Scientist: The target here is a bacterial PIN domain-containing protein, and the site is chemically mixed. Greasy helix surface lies beside a cluster of acidic side chains, so a binder has to bury oily groups without stranding charge. These are the sequences, numbered sequentially along each chain.
Target: MKIPVIDGSNYFKGMLLLVRKDNKISEPEHVIITRIGKALGFEKGFIEDAINEIIGNKYISEEPPVFSSNELAEKFIKDGLVLASSDKQIHPHEEEWLLTVAAVNKIESSWYFNEKKSLLQMKCHTIHLDADDLDVRY
Starting nanobody: QVQLVESGGGLVRPGGSLRLSCAASGSTEDILLWGWYRQAPGKQRELVARIARGGGTYYADSVKGRFTISRDNAKNAVYLQMNSLKPEDTAVYYCNAIPAYEESSEYWGQGTQVTVSS

Predicted complex (target, then binder):
Amino acid sequence: MKIPVIDGSNYFKGMLLLVRKDNKISEPEHVIITRIGKALGFEKGFIEDAINEIIGNKYISEEPPVFSSNELAEKFIKDGLVLASSDKQIHPHEEEWLLTVAAVNKIESSWYFNEKKSLLQMKCHTIHLDADDLDVRY
Amino acid sequence: QVQLVESGGGLVRPGGSLRLSCAASGSTEDILLWGWYRQAPGKQRELVARIARGGGTYYADSVKGRFTISRDNAKNAVYLQMNSLKPEDTAVYYCNAIPAYEESSEYWGQGTQVTVSS
């Protein structure tokens, strides 16, 4: 799926904001968010700098991303659920974020809850990220 | 079962103000997210404002600086203060609640009409 640069930037920033809690990012979250950043075409150094900046900066704007397409917003939410459930629990702050991203992209909350249910019932050893299907046009 | 009841709608001139109220009756469940949506004639329902249990807020760009959402957990209620009203704010306004810890639960009010007319 080909996407503009602004959507790729919003996708990555949106994932960083999802996992920002108490100035910590867990090892499973760090692995997944690094993989997302690489899939979006970011260099490793930039990814690490962005992770460190989001952890240390309380003043970063927490605006939910609005994507250019509904399909892209759905991919974001699916990857967000994978990321948020990496420690087998989705915390209230993560759910509030993803539900608000859904709402601003005109995605029904029922769709979100169905995707959450499907993810938590999955018995898969290999995690697919929808970011791997994206092609950011620089 | 939660029942949401909106109040405070009405007719107002441009530049005026209204305060919408919505209260949950029945269950006293914790509400994760309160929201106000609106639907103008011939348009899709859109999110206007949302407030989380922790107090975080969201506003649509078209209402930022003019509308303020607030919640009262003790009264199990949400409010929308609407200032500097414009004709394009004319719509049916719906209260929305998503409870904490309940899968696939979402509650809607019946709507209250807001009309802004010169």
């Amino acid at each position: 799926m080909k996407i503009p640069v602004i959507d790729g930037s919003n996708y990555f920033k949106g994932m960083l904001l999802l996992v920002r809690k108490d100035n910590k990012i867990s090892e499973p979250e760090h692995v997944i968010i690094t993989r997302i950043g690489k899939a979006l075409g970011f260099e490793k150094g930039f990814i690490e700098d962005a992770i460190n900046e989001i952890i240390g900066n309380k003043y970063i704007s927490e605006e939910p991303p609005v994507f250019s397409s509904n399909e892209l917003a759905e991919k974001f939410i699916k990857d967000g659920l994978v990321l948020a459930s990496s420690d087998k629990q989705i915390h209230p702050h993560e759910e509030e974020w993803l539900l608000t991203v859904a709402a601003v992209n005109k995605i029904e909350s029922s769709w979100y809850f169905n995707e959450k249910k499907s993810l938590l019932q999955m018995k898969c050893h290999t995690i697919h990220l929808d970011a791997d299907d994206l092609d950011v046009r620089y | 079962q939660v029942q949401l009841v909106e109040s405070g709608g009405g007719l107002v001139r441009p530049g005026g103000s209204l305060r919408l109220s919505c209260a949950a009756s029945g269950s006293t469940e914790d509400i994760l997210l309160w929201g106000w949506y609106r639907q103008a004639p011939g348009k899709q329902r859109e999110l206007v404002a949302r407030i989380a249990r922790g107090g975080g807020t969201y506003y649509a760009d078209s209402v930022k600086g003019r509308f303020t959402i607030s919640r009262d957990n003790a009264k199990n209620a949400v409010y929308l203060q609407m200032n500097s009203l414009k004709p394009e704010d004319t719509a049916v306004y719906y209260c929305n609640a998503i409870p904490a810890y309940e899968e696939s639960s979402e509650y809607w009010g019946q709507g209250t009409q807001v009309t802004v007319s010169s």
How does the starting design handle that mix?

Colleague: Its CDR1 residues Leu32 and Leu33 lie against the target's Glu95, Glu96, Pro92 and Leu99. In CDR2, the Arg50 side chain hydrogen-bonds to the backbone of target Leu99, Ala52 sits on Glu96, and Tyr58 covers Pro64, Thr100 and Val104. In CDR3, Ile98 meets Leu99 and Phe113, while Glu106 hydrogen-bonds to Ser109. Framework Lys64 pairs with the target's Glu63. Bear in mind that every pose and every verdict on binding comes from modelled structures, not from measurement.

Scientist: Start with CDR2. What does the mutant Tyr58Trp do to this template?

Colleague: Predicted affinity is lower. Trp58 still covers the target's Pro64, Thr100 and Val104, so the contacts don't explain the drop. Perhaps the bulkier ring, which also lacks Tyr's hydroxyl, suits the spot less well. The template stays as it is.

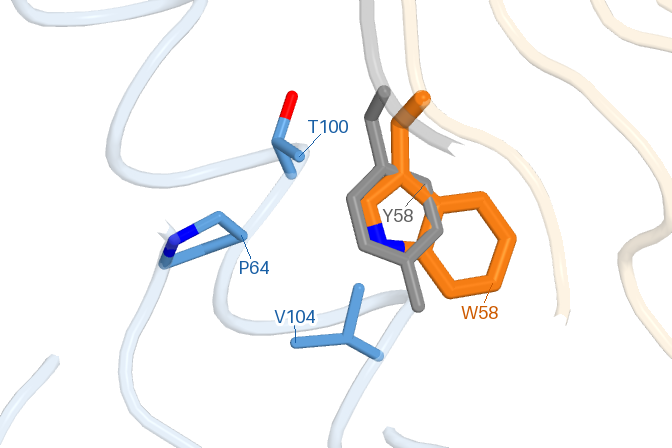
Close-up of Tyr58Trp with target residues Pro64, Thr100 and Val104; the old side chain is gray, the new one orange and the target's residues blue. Each close-up shows one of several predicted models, with close polar atoms joined by dashes; the text follows the consensus of the predictions, so the two can differ.

Scientist: Next, a triple mutant: Arg53Tyr + Tyr58Arg in CDR2, with Ile98Met in CDR3.

Colleague: This one has much lower predicted affinity than the template, which is kept. The model doesn't settle on a reliable placement, so the new contacts are unknown. At stake are Tyr58's contacts, Ile98's packing on target Leu99 and Phe113, and a light touch from Arg53 to Pro92 and Glu96. Losing the aromatic ring at 58 may hurt, but three replacements together can't be separated.

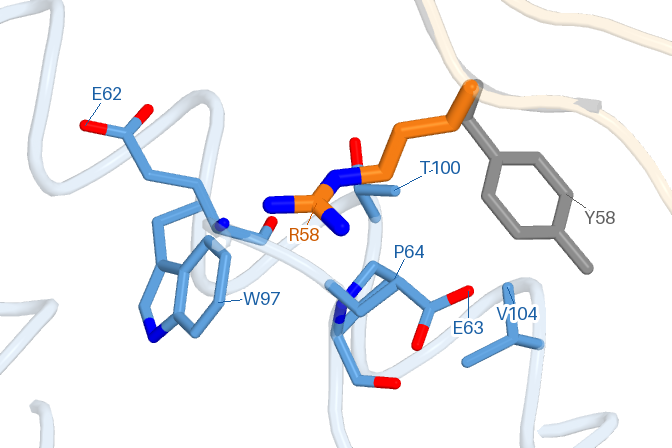
Close-up of Tyr58Arg, laid onto the earlier design's pose, with target residues Glu62, Glu63, Pro64, Trp97, Thr100 and Val104.

Scientist: And Leu32Tyr in CDR1 combined with Ser104Glu + Glu106Asp in CDR3?

Colleague: Lower predicted affinity again, so the template is unchanged. In it, Leu32 rests on the target's Pro92, Glu95 and Glu96, Ser104 brushes Phe113, and Glu106 bonds to Ser109. The mutant's own contacts can't be read with confidence. Tyr is larger and more polar than Leu, which may disturb the CDR1 contact, though any of the three could be responsible.

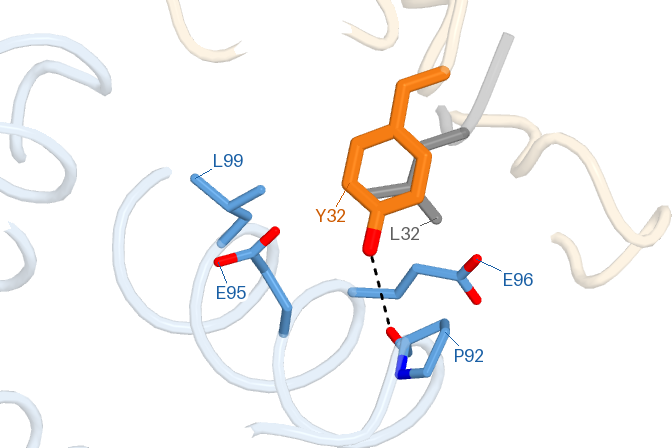
Close-up of Leu32Tyr with target residues Pro92, Glu95, Glu96 and Leu99.

Scientist: Ala52 in CDR2 is small. What about Ala52Arg, alone?

Colleague: Predicted affinity is much lower, and the template stands. Ala52 sits directly on the target's Glu96, so a positive charge there looks attractive on paper. However, no dependable pose emerges for Arg52. The likeliest reason is size: a long side chain replaces a tiny one at a close contact.

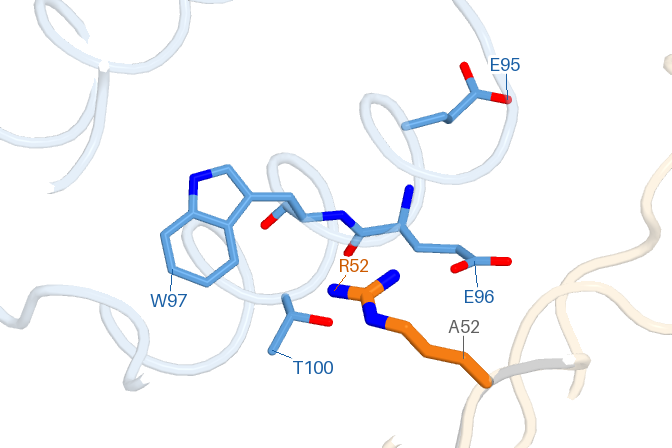
Close-up of Ala52Arg, laid onto the earlier design's pose, with target residues Glu95, Glu96, Trp97 and Thr100.

Scientist: Back to position 58, with Tyr58Asn as a single replacement.

Colleague: The mutant falls well below the template, with much lower predicted affinity, and is dropped. Tyr58 spreads over the target's Pro64, Thr100 and Val104. Asn is small and has no ring, so it probably can't cover that surface, although its actual placement is uncertain.

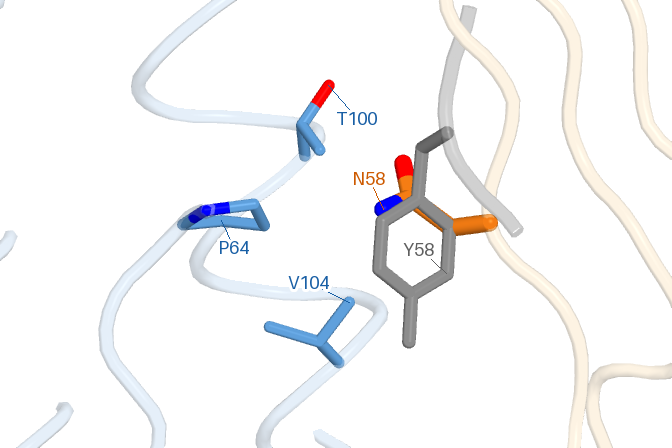
Close-up of Tyr58Asn with target residues Pro64, Thr100 and Val104.

Scientist: Then Tyr58Phe, which keeps the ring and removes only the hydroxyl?

Colleague: Much lower predicted affinity, so Tyr58 remains in the template. Since the hydroxyl is the only thing removed, it appears to matter. Yet the template shows no hydrogen bond from Tyr58 to the target, and Phe58 has no trustworthy pose, so how it matters stays open.

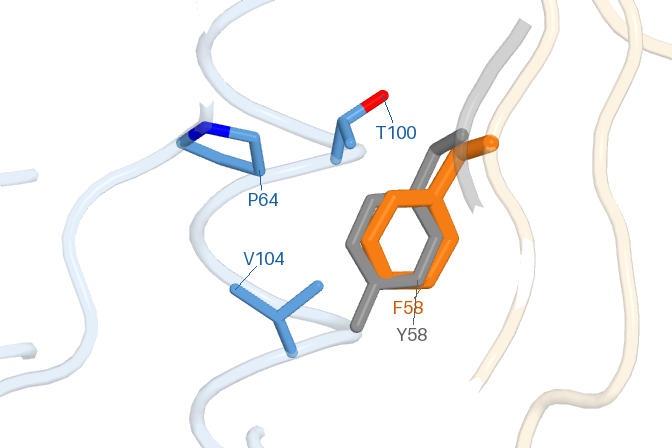
Close-up of Tyr58Phe with target residues Pro64, Thr100 and Val104.

Scientist: Now one replacement in each CDR: Leu32Trp + Arg50Tyr + Ser104Arg.

Colleague: Predicted affinity is much lower, and none of the three is carried forward. The mutant's contacts are unresolved. In the template, Arg50 holds the backbone of target Leu99 through its side chain, and Tyr, lacking Arg's charge and reach, may not replace that bond. Leu32 and Ser104 change too, so the blame is shared.

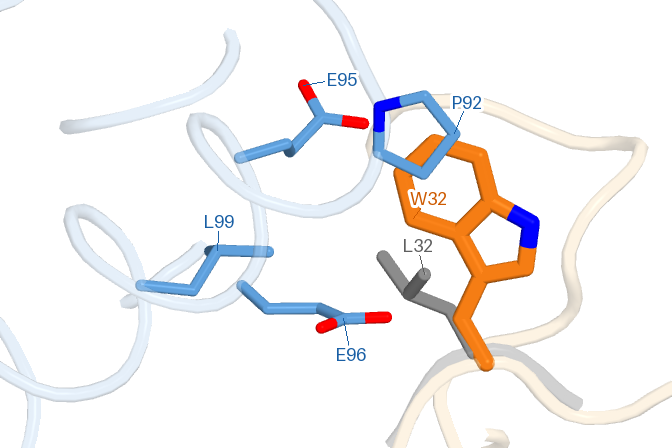
Close-up of Leu32Trp, laid onto the earlier design's pose, with target residues Pro92, Glu95, Glu96 and Leu99.

Scientist: Consider more polar choices: Leu32Asn + Tyr58Lys + Glu106Arg.

Colleague: That gives much lower predicted affinity, and the template holds. The three residues replaced supply the contact with the target's Pro92, Glu95 and Glu96, the cover over Pro64, Thr100 and Val104, and the hydrogen bond to Ser109. Polar or charged groups probably make poor substitutes for Leu32 and Tyr58, but the model gives no firm view of the new contacts.

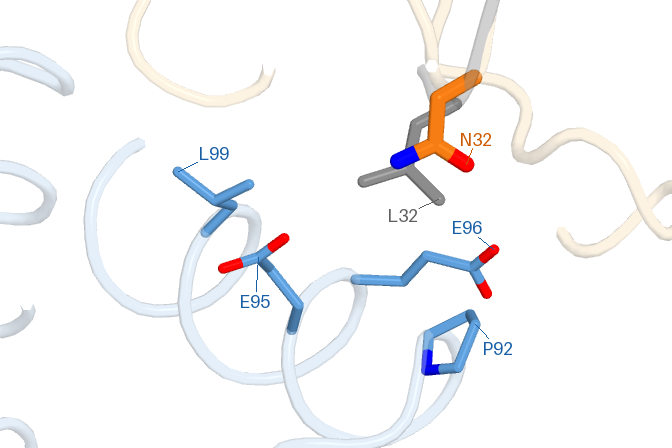
Close-up of Leu32Asn, laid onto the earlier design's pose, with target residues Pro92, Glu95, Glu96 and Leu99.

Scientist: What of Arg50Tyr + Ala52Glu in CDR2, plus Ile98Met in CDR3?

Colleague: Much lower predicted affinity, and again nothing is kept. Ala52 lies on the target's Glu96, so Glu52 would bring like charges together, a plausible penalty. Arg50's bond to Leu99 and Ile98's packing are also put at risk, and the new pose is too uncertain to apportion the loss.

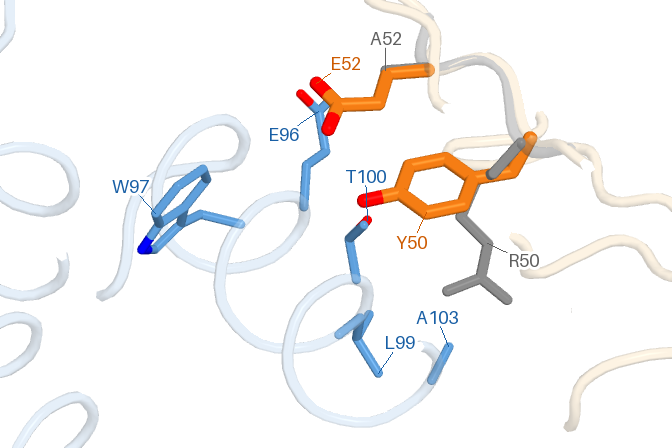
Close-up of Arg50Tyr and Ala52Glu, laid onto the earlier design's pose, with target residues Glu96, Trp97, Leu99, Thr100 and Ala103.

Scientist: Try a greasy aromatic in CDR1, with smaller CDR3 residues: Leu32Phe + Ser104Ala + Glu106Gly.

Colleague: Predicted affinity is lower than the template's, so the template stays. Here the contacts are readable. Phe32 keeps the target's Pro92, Glu95 and Glu96 and adds Leu99, while Ala104 still grazes Phe113. Gly106, with no side chain, loses the hydrogen bond to Ser109 and only grazes it. That loss may outweigh the extra contact, though the mutant doesn't isolate it.

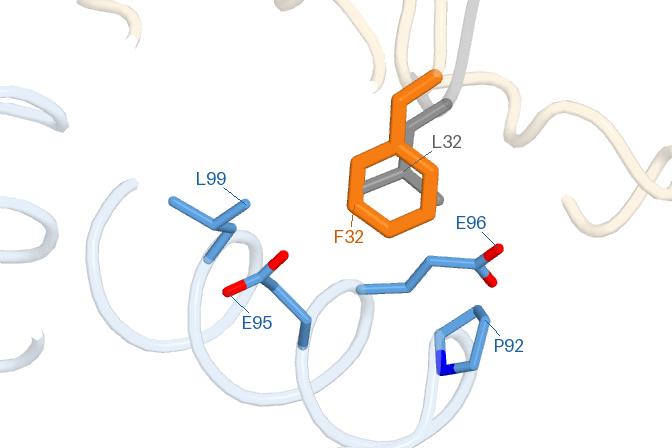
Close-up of Leu32Phe with target residues Pro92, Glu95, Glu96 and Leu99.

Scientist: And Leu33Asn + Arg53Met + Ser104Trp?

Colleague: Much lower predicted affinity; the template is untouched. Leu33 packs on the target's Glu96 and Leu99, and polar Asn is probably a poor partner for Leu99. Arg53 and Ser104 make only light contacts in the template, but with no reliable pose their share in the result can't be excluded.

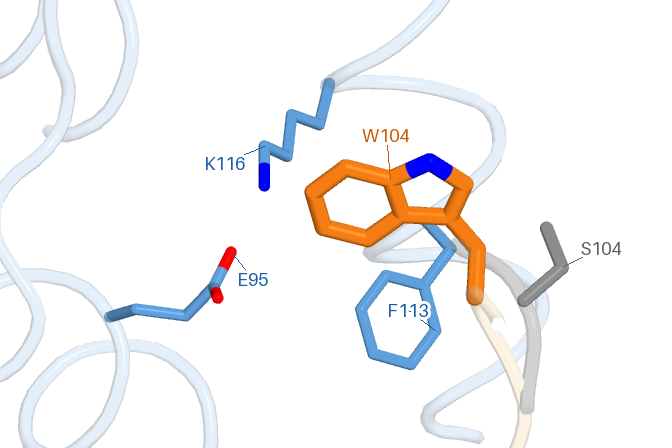
Close-up of Ser104Trp, laid onto the earlier design's pose, with target residues Glu95, Phe113 and Lys116.

Scientist: Ser104Glu appeared earlier in a triple mutant. What does it do alone?

Colleague: Predicted affinity is essentially unchanged, so the template keeps Ser104. Glu104 packs on the target's Phe113 and forms a salt bridge with Lys117, yet these gains bring no visible benefit. Perhaps an exposed charge pair adds little. It also makes Ser104Glu a less likely culprit in that earlier triple.

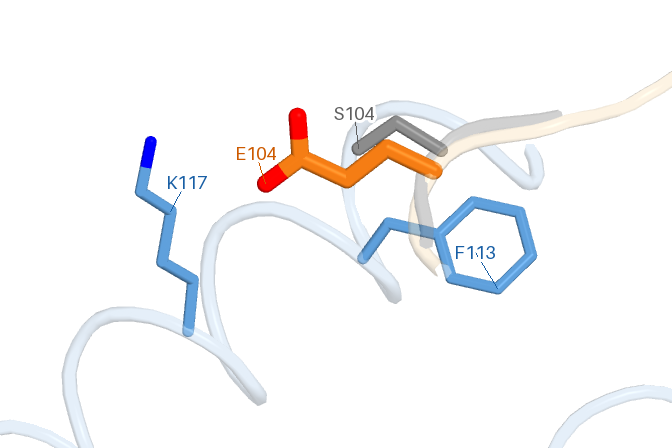
Close-up of Ser104Glu with target residues Phe113 and Lys117.

Scientist: Gly56 in CDR2 has no steady contact with the target. What about Gly56Arg?

Colleague: Predicted affinity is higher, and Arg56 joins the template. It lightly touches the target's Glu62, His93, Glu96 and Trp97. A positive charge near two acidic residues is a likely reason for the gain, even though the contacts are slight.

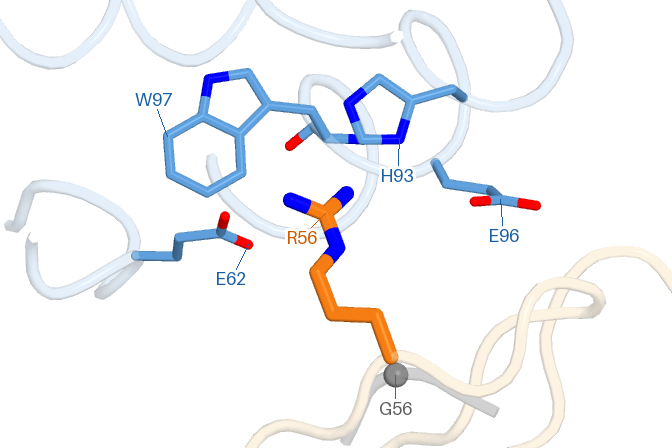
Close-up of Gly56Arg with target residues Glu62, His93, Glu96 and Trp97.

Scientist: On that new template, Leu33Phe + Ile98Gly + Glu103Tyr.

Colleague: Predicted affinity is much lower, so the template with Arg56 stands. Leu33 packs on the target's Glu96 and Leu99, Ile98 packs on Leu99, and Glu103 grazes Phe113. Gly98 has no side chain to fill Ile98's place, a probable cost, but the mutant's pose is unclear and the three effects are entangled.

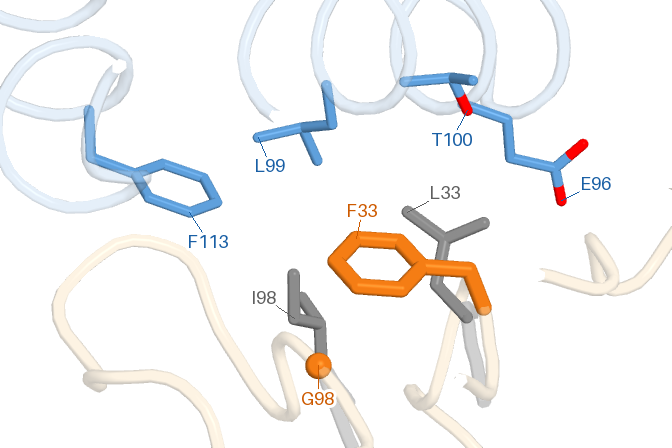
Close-up of Leu33Phe and Ile98Gly with target residues Glu96, Leu99, Thr100 and Phe113.

Scientist: Now three CDR3 replacements: Pro99Asp + Ala100Thr + Glu106Asp.

Colleague: Predicted affinity is higher, and all three enter the template beside Arg56. Pro99 and Ala100 had no steady target contact. Thr100 now packs on the target's Glu95 and hydrogen-bonds to it, Asp99 grazes Phe113, and Asp106 keeps the bond to Ser109. Ile98 also regains Phe113. The new polar contact at Thr100 may help, but the credit belongs to the trio.

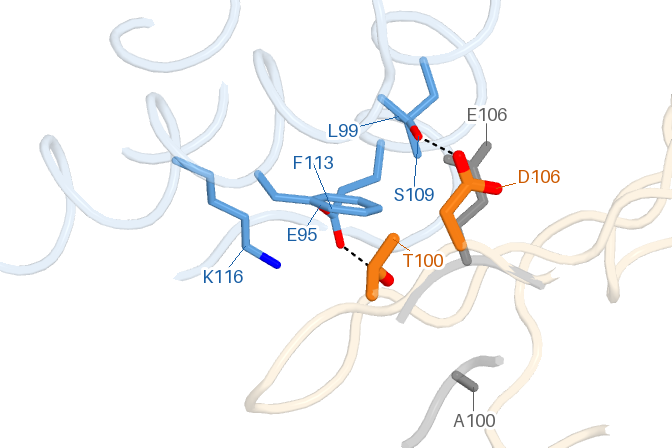
Close-up of Ala100Thr and Glu106Asp, with the old binder laid onto the new pose and target residues Glu95, Leu99, Ser109, Phe113 and Lys116.

Scientist: So which design is best overall, and what does it carry?

Colleague: It's this latest template, with Gly56Arg + Pro99Asp + Ala100Thr + Glu106Asp. Its predicted affinity is much higher than the starting design's, and its modelled interface is moderately confident. In this pose Arg56 forms a salt bridge with the target's Glu62.
Best design: QVQLVESGGGLVRPGGSLRLSCAASGSTEDILLWGWYRQAPGKQRELVARIARGGRTYYADSVKGRFTISRDNAKNAVYLQMNSLKPEDTAVYYCNAIDTYEESSDYWGQGTQVTVSS

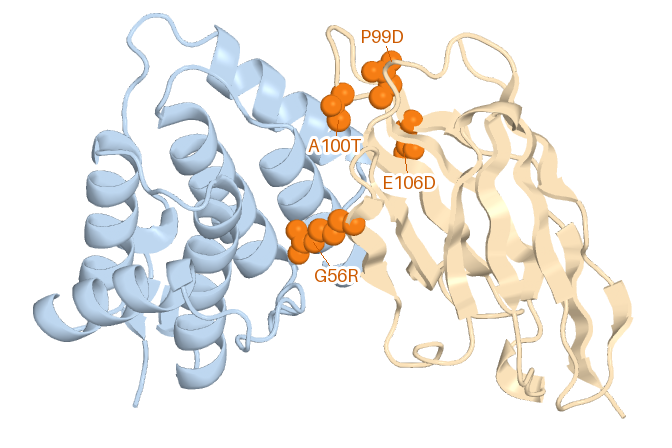
The whole final complex, with the target pale blue, the binder pale orange, and the side chains that differ from the start as orange spheres.

Scientist: What does this target want from a binder, then?

Colleague: The predictions favor Tyr at 58 most clearly: Trp, Phe and Asn each do worse alone, so both ring and hydroxyl seem to count. They favor a small residue at 52, where Arg alone costs a great deal and Glu fails in company. Arg at 56 helps by itself, consistent with the acidic surface nearby.

The evidence is softer elsewhere, because replacements came in groups. Keeping Leu at 32 and 33, Ile at 98 and Arg at 50 is the safer choice, since every mutant that alters them does worse. At 106, an acidic side chain that holds the target's Ser109 looks suitable: Asp sits in the best design, while mutants with Gly or Arg fall behind. Thr100 offers a polar partner for Glu95, though its own share of the gain is unproven. Position 104 tolerates Glu without benefit.

What to avoid is bulk or negative charge against Glu96, and loss of the Tyr at 58. A new contact is no guarantee either: Glu104 gains a salt bridge and predicted affinity doesn't move.